The target is the citrate lyase acyl carrier protein from Enterobacterales.

Target sequence: MTIKKGHAGTLESNDIMIFVEEKSSGFGIQIELSSIVEAQFGNAIRRTLAEEAVKAGFPDIYIKAVDKGALDCTIRARMETAIERAVSAALEER

Starting nanobody, numbered sequentially along the chain: QVQLQESGGGLVQAGSSLRLACAATGSKDSIDFMGWYRQAPGKQRGMVAIISDDRGESYADSVKGRFTISRDNAKNTVYLQMNSLKPEDTATYYCHAFIEIDGKTTYYYFAYWGQGTQVTVSS

Predicted structure:
């Protein structure tokens, strides 16, 4: 059994570092976010992360993100990449 | 507790249309995402379409232009209009809903699934 894990992004200004790990059926989507704009945009960022997981077909996934002020489009791109890397890494390890 | 009831599946010939419906009962005030996934025997489960109340619709590339998702918030029901069906669309179609659990430092979206409805498209 191979656990799919991936990451993308950086801790630089205007970026977001995202780590993802696929979980077993029934886990749902769990999000841990640390953001410099948490009070203002924390809910929007979490919703964007969840939406990308659902669109990618990962209804059971752990997401950890450290946001340094990323735009919504950056958040989406990094999340897509983190998921792609999780899938690619699992295939390469087989 | 949310319960999802799918309907509208069946056996049709290629080029035909079907309309799937999924009614959510026992739901709270809001369901954040609803949508459809499908799985054929021996294949991975894949997203078909999702819809949210504030972010519009999203579709898998293989169904764009042929399938349309819509939502009736008053009935907590999501629909999938499937046009120009192909044998490759043959699968069990599952309704899916995500509901956000209230905010702390860790947020959860609980996933609810329907039992599935079979769509079979013969050539």

All structures and binding outcomes described here were computed, and none was measured.

The first mutant was A111P, in the binder's CDR3. The starting nanobody could not be placed reliably on the target, so A111 had no assignable partners. The replacement was predicted to be harmless but no help, and the starting design remained the running best. Proline restricts a loop's backbone, but the binding position stayed just as uncertain.

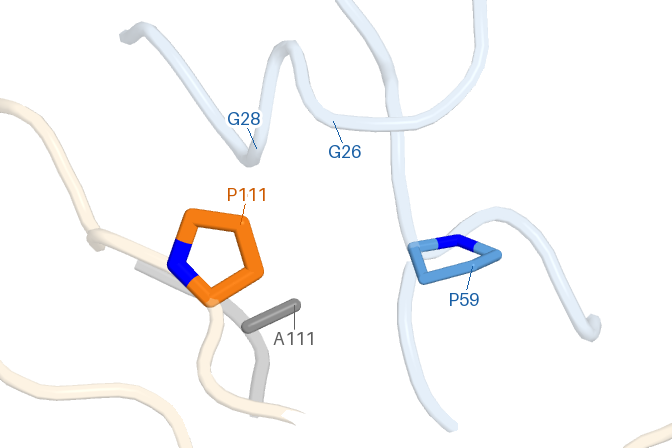
A111P is shown near target G26, G28 and P59, with the old side chain in gray, the new one in orange and target residues in blue. These views use one predicted model apiece and draw its polar contacts as dashes; the discussion ignores those that don't recur across predictions.

T105G+Y108V+Y109L changed three other CDR3 residues, also without known partners. This mutant ranked higher and became the running best. It had a defined position on the target: binder L109 lay against target I29 and formed a backbone hydrogen bond with it, V108 rested on target Q30, and G105 made no lasting contact. Target I29 and Q30 belong to a strand, so CDR3 probably gained a foothold by pairing with its edge. Valine suits an extended backbone, though the credit could not be divided among the replacements.

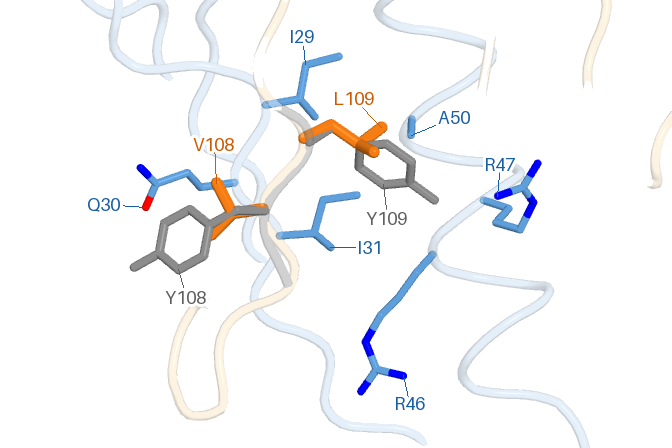
Y108V and Y109L are shown with target I29, Q30, I31, R46, R47 and A50.

F110A+A111P came next. Binder F110 had lain against target F27 and G28, in the loop leading into that strand, while A111 only grazed target P59. The pair was computed to be favorable and was carried forward. A110 made no persistent contact, but P111 settled against target G26 and G28. Elsewhere, binder F98 reached target G28, and binder S58 took over from I50 in touching target K55. Glycines leave their backbone exposed, and a compact proline ring may fit there well. A111P had done nothing alone in the starting design, so any benefit from it presumably needed the earlier CDR3 changes or the removal of F110.

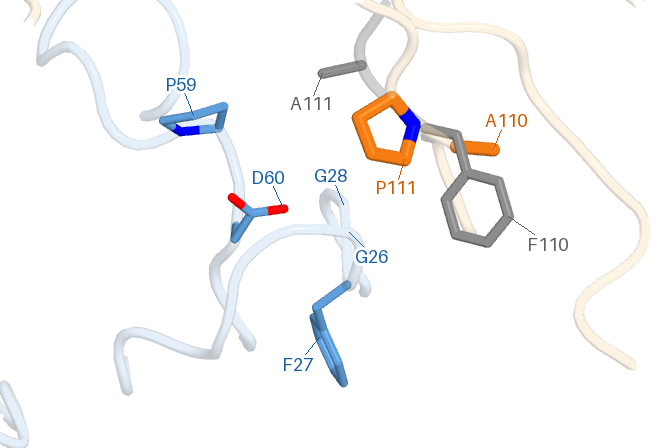
F110A and A111P are shown with target G26, F27, G28, P59 and D60.

In CDR2, D53N replaced an aspartate that formed a salt bridge with R47 on a target helix. The mutant was less likely to bind, by the model, and was set aside. N53 still reached target R47, but through a hydrogen bond alone. Asparagine has nearly the shape of aspartate without its charge, which suggests that the negative charge itself mattered here.

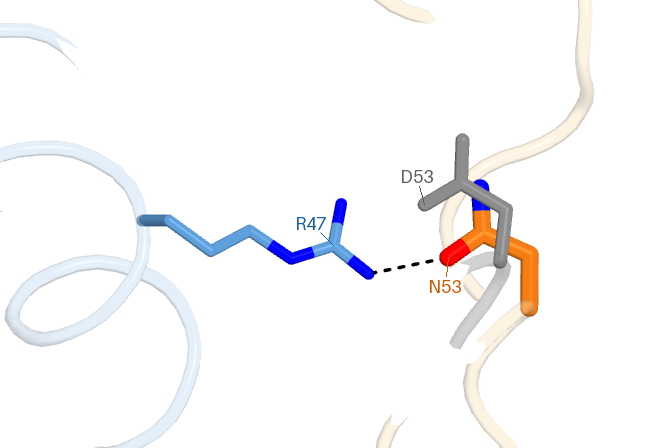
D53N is shown with target R47.

V108E+P111Q altered the CDR3 valine resting on target Q30 and the proline against target G26 and G28. It ranked far lower than the running best. E108 still touched Q30, while Q111 exchanged G26 for target P59 and hydrogen-bonded to target D60. Binder I50 and T106 picked up contacts with target K55 and E32, respectively, and binder F98 lost target G28. The added contacts evidently did not compensate. Long, flexible, polar side chains may have held the loop in shape less well than valine and proline, although either replacement could have been mainly responsible.

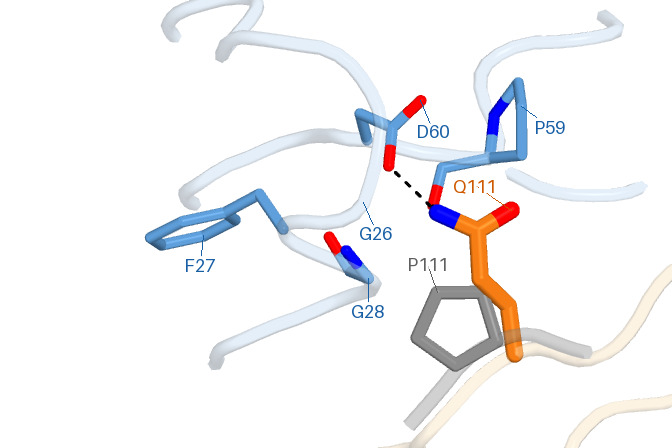
P111Q is shown with target G26, F27, G28, P59 and D60.

F33W+H96F involved two loops. In CDR1, F33 had covered target R47, A50, E51 and V54 along one face of the helix, and in CDR3, H96 had brushed target P59. This combination was expected to reduce affinity and was not kept. W33 retained only R47 and E51, F96 touched target V54, and binder F98 again lost target G28. Two larger rings may have competed for the space around V54, but this mutant alone could not separate their effects.

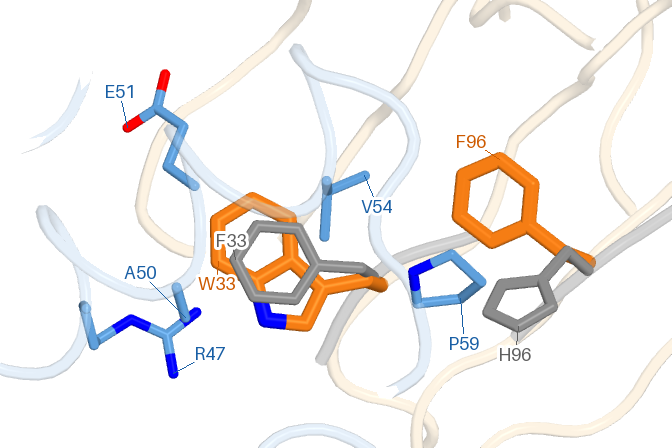
F33W and H96F are shown with target R47, A50, E51, V54 and P59.

F33L put leucine in place of the same phenylalanine on the target helix. It was predicted to be very harmful, leaving the running best unchanged. L33 made only glancing contact with target E51 and V54. Both side chains are hydrophobic, so that property was apparently not enough. A broad, flat ring can cover a helix surface, including the nonpolar stems of charged residues, in a way that a smaller, branched side chain cannot.

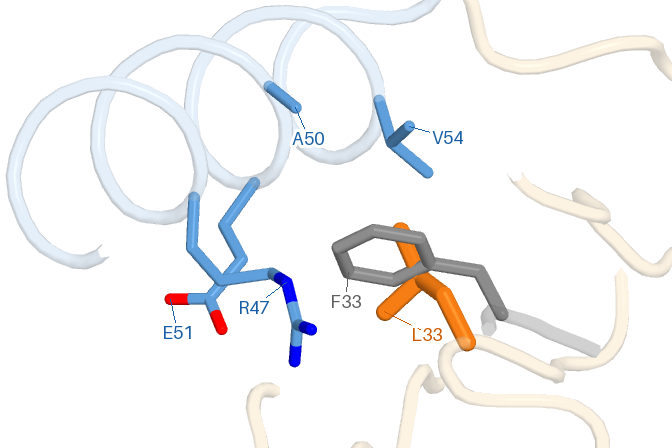
F33L is shown with target R47, A50, E51 and V54.

Y107E+V108N returned to CDR3. Binder Y107 had shared a backbone hydrogen bond with target I31, leaned on I31 and R46, and hydrogen-bonded to R47, while V108 lay on target Q30. The computed effect was strongly unfavorable, and the mutant was dropped. The nanobody no longer had a reliable position on the target. Glutamate might seem a good partner for the nearby arginines, but it lacks tyrosine's ring, and both new residues favor strands less than those they replaced. Together they probably undermined the strand pairing.

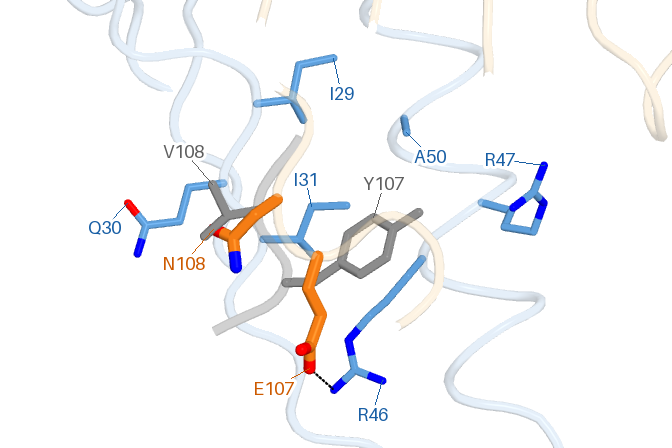
Y107E and V108N are shown with target I29, Q30, I31, R46, R47 and A50.

F33W was then made alone, again replacing the ring over target R47, A50, E51 and V54. It ranked about level with the running best, which kept F33. W33 touched E51 and V54. Binder D54 lost its salt bridge to target R47, and binder R55 lost both a hydrogen bond to target T48 and its closeness to the like-charged target R76. A larger aromatic residue thus seemed acceptable, which pointed to H96F, alone or in combination with tryptophan, as the trouble in F33W+H96F.

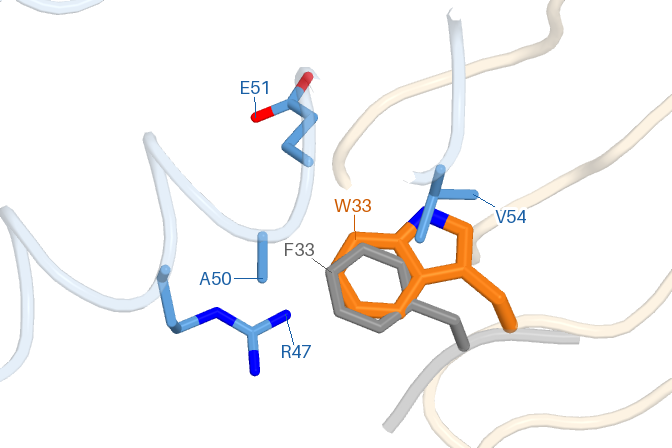
F33W is shown with target R47, A50, E51 and V54.

R55G removed a CDR2 side chain with several partners. The arginine had hydrogen-bonded to target T48 and the backbone of A44, lain against E51 in a salt bridge, and sat near the positive R76. The mutant was more likely to bind, by the model, and became the running best. G55 had no stable contact, binder F33 lost target A50, and binder D54 came near the similarly negative target E51. These contacts did not explain the gain. Relief of repulsion from R76 or extra backbone freedom in CDR2 may have contributed.

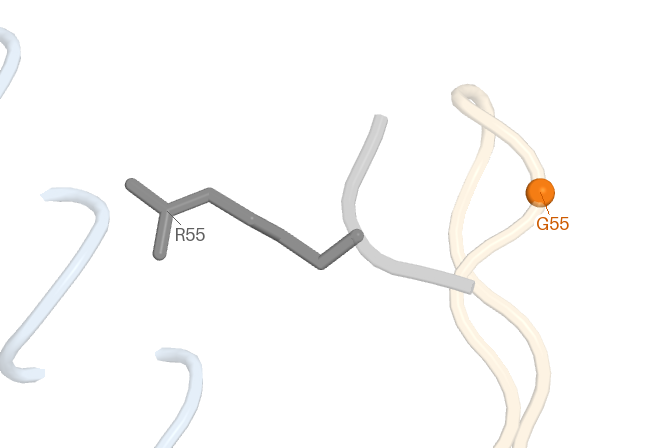
R55G is shown with the old binder laid onto the new pose, and no target residue is close enough to be drawn.

F33W+S58Y+Y107V changed a residue in each CDR. Binder F33 had touched target R47, E51 and V54, S58 had touched target K55, and Y107 had lain against target I31 and R46. A large drop in affinity was expected, and none of the replacements was kept. W33 held E51 and V54, and Y58 stayed on K55. V107 preserved the backbone hydrogen bond to I31 and the contact with R46, but its side chain no longer lay against I31. Since F33W had been tolerated earlier, suspicion fell on the other two. Loss of the ring at 107 would fit the Y107E+V108N result, though bulk at 58 could not be excluded.

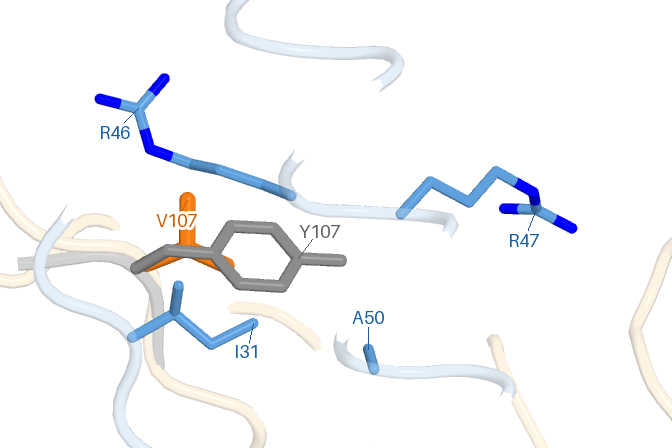
Y107V is shown with target I31, R46, R47 and A50.

T106I replaced a CDR3 threonine that touched target Q30. This was predicted to be helpful, and it joined the running best. I106 kept Q30 and also reached target E32. Isoleucine shares threonine's strand-friendly branching but offers more nonpolar surface, which probably let it cover the stems of both target side chains.

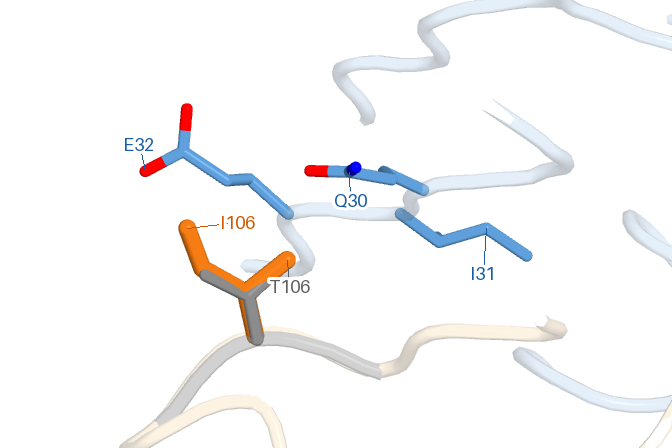
T106I is shown with target Q30, I31 and E32.

G56K+F98L paired a CDR2 glycine that had no regular partner with a CDR3 phenylalanine that touched target G28, I29, V54 and P59. The mutant ranked higher and became the running best. K56 formed a salt bridge with target E51 while lying near target R76. L98 touched only target I29, and binder F33 regained target A50. The salt bridge may have helped, or the smaller leucine may have let the surfaces settle together, but neither was tested alone. K56 had much the same charged neighbors as the discarded R55, so repulsion from R76 was unlikely to be the whole explanation for R55G.

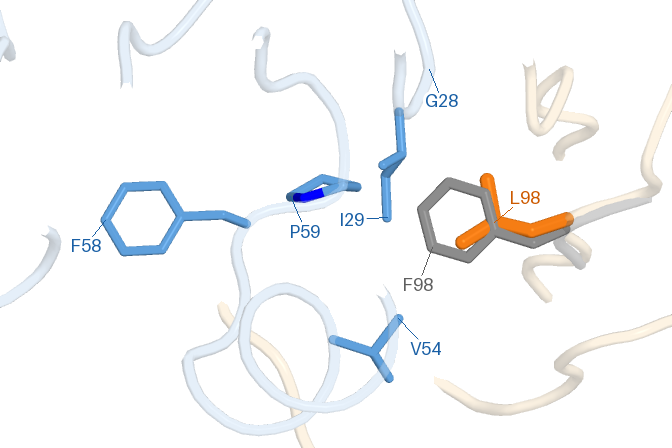
F98L is shown with target G28, I29, V54, F58 and P59.

F33Y+S58H altered the binder's ring over target R47, A50, E51 and V54 and its serine beside target K55. The pair was computed to be neutral and was not adopted. Y33 touched only V54, while H58 reached both E51 and K55. Binder D32 lost its salt bridge to target R47, and binder D54 moved away from target E51. Gains and losses may have balanced, and the result was consistent with position 33 accepting different aromatic rings.

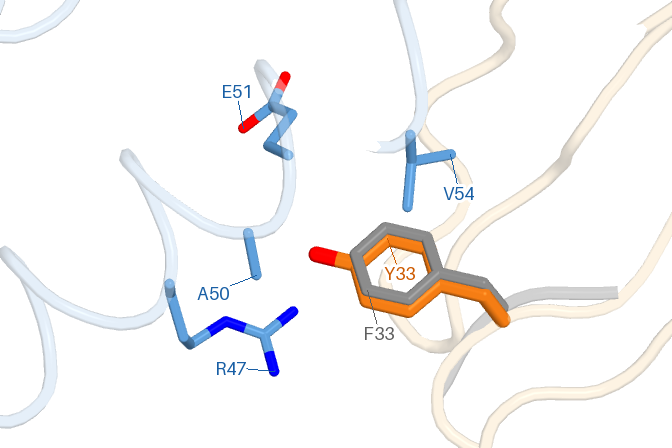
F33Y is shown with target R47, A50, E51 and V54.

D54R reversed the charge of a CDR2 residue that formed a salt bridge with target R47 but also sat near target E51. The model found it about as likely to bind as the running best, so D54 stayed. R54 lay near the like-charged R47, with no salt bridge. The aspartate's attraction to R47 may have been offset by repulsion from E51, leaving little to lose. Unlike its neighbor D53, it seemed dispensable.

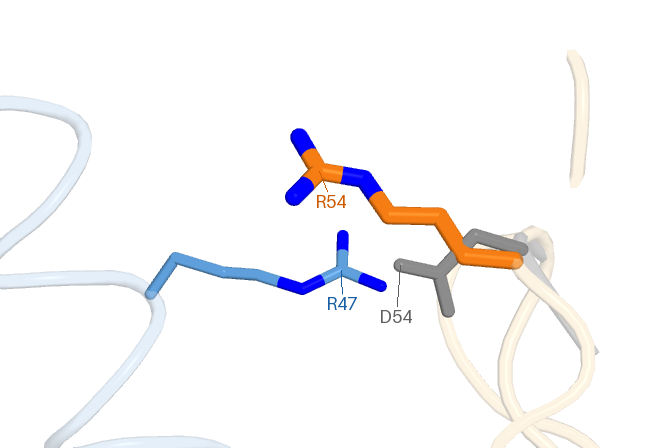
D54R is shown with target R47.

I101V shortened a CDR3 side chain that had no consistent contact with the target. The replacement was predicted to be harmless, without benefit, and I101 was retained. V101 also stayed clear of the target, so trimming a methyl group probably left the interface undisturbed.

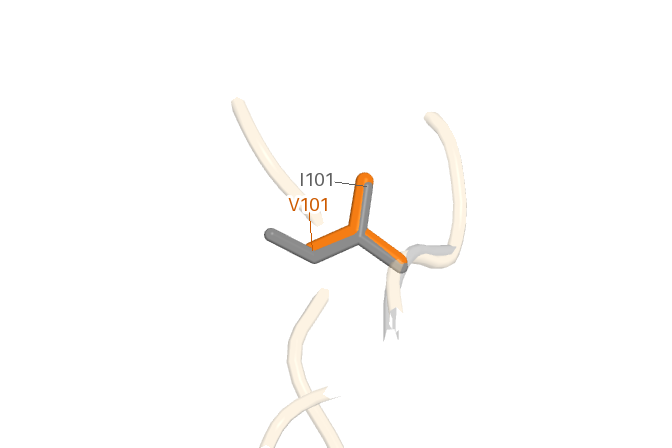
I101V is shown with no target residue close enough to be drawn.

The best design overall carried R55G+G56K+F98L+T105G+T106I+Y108V+Y109L+F110A+A111P. It ranked far higher than the start and had a confidently predicted interface.

Final sequence: QVQLQESGGGLVQAGSSLRLACAATGSKDSIDFMGWYRQAPGKQRGMVAIISDDGKESYADSVKGRFTISRDNAKNTVYLQMNSLKPEDTATYYCHALIEIDGKGIYVLAPYWGQGTQVTVSS

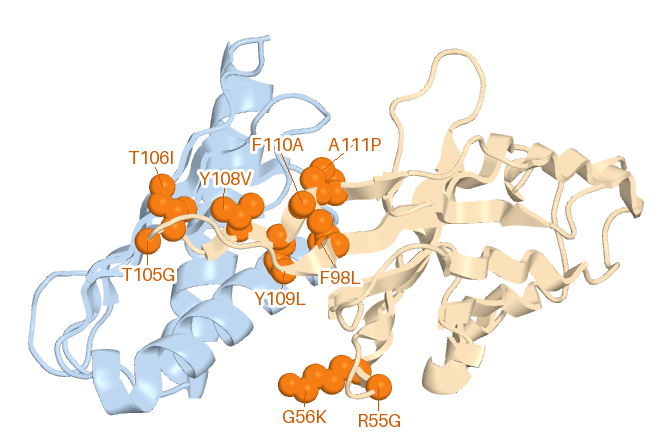
The whole final complex is shown with the target in pale blue, the binder in pale orange and the side chains that differ from the start as orange spheres.

For this target, the predictions favor a CDR3 that pairs with the strand at target I29 to I31 through the backbones of binder residues 107 and 109. The preferred side chains were tyrosine at 107, valine at 108, leucine at 109 and isoleucine at 106, with alanine at 110 and proline at 111 beside the target's G26 to G28 loop. Most of these were tested only in groups. Binder L98 added contact with target I29, while binder H96 and the framework residues Y37 and W113 gathered around target P59.

On the target helix, the predictions favor an aromatic ring at binder 33 over target V54 and its neighbors, and a negative charge at binder 53 facing target R47. They also favor glycine at binder 55 and, less certainly, lysine at 56 near target E51. Binder positions 54 and 101 tolerated the changes tried. They argue against leucine at 33, a neutral residue at 53, and combinations that removed the ring at 107, made 108 polar or put phenylalanine at 96. Extra hydrogen bonds or salt bridges did not by themselves guarantee better predicted binding.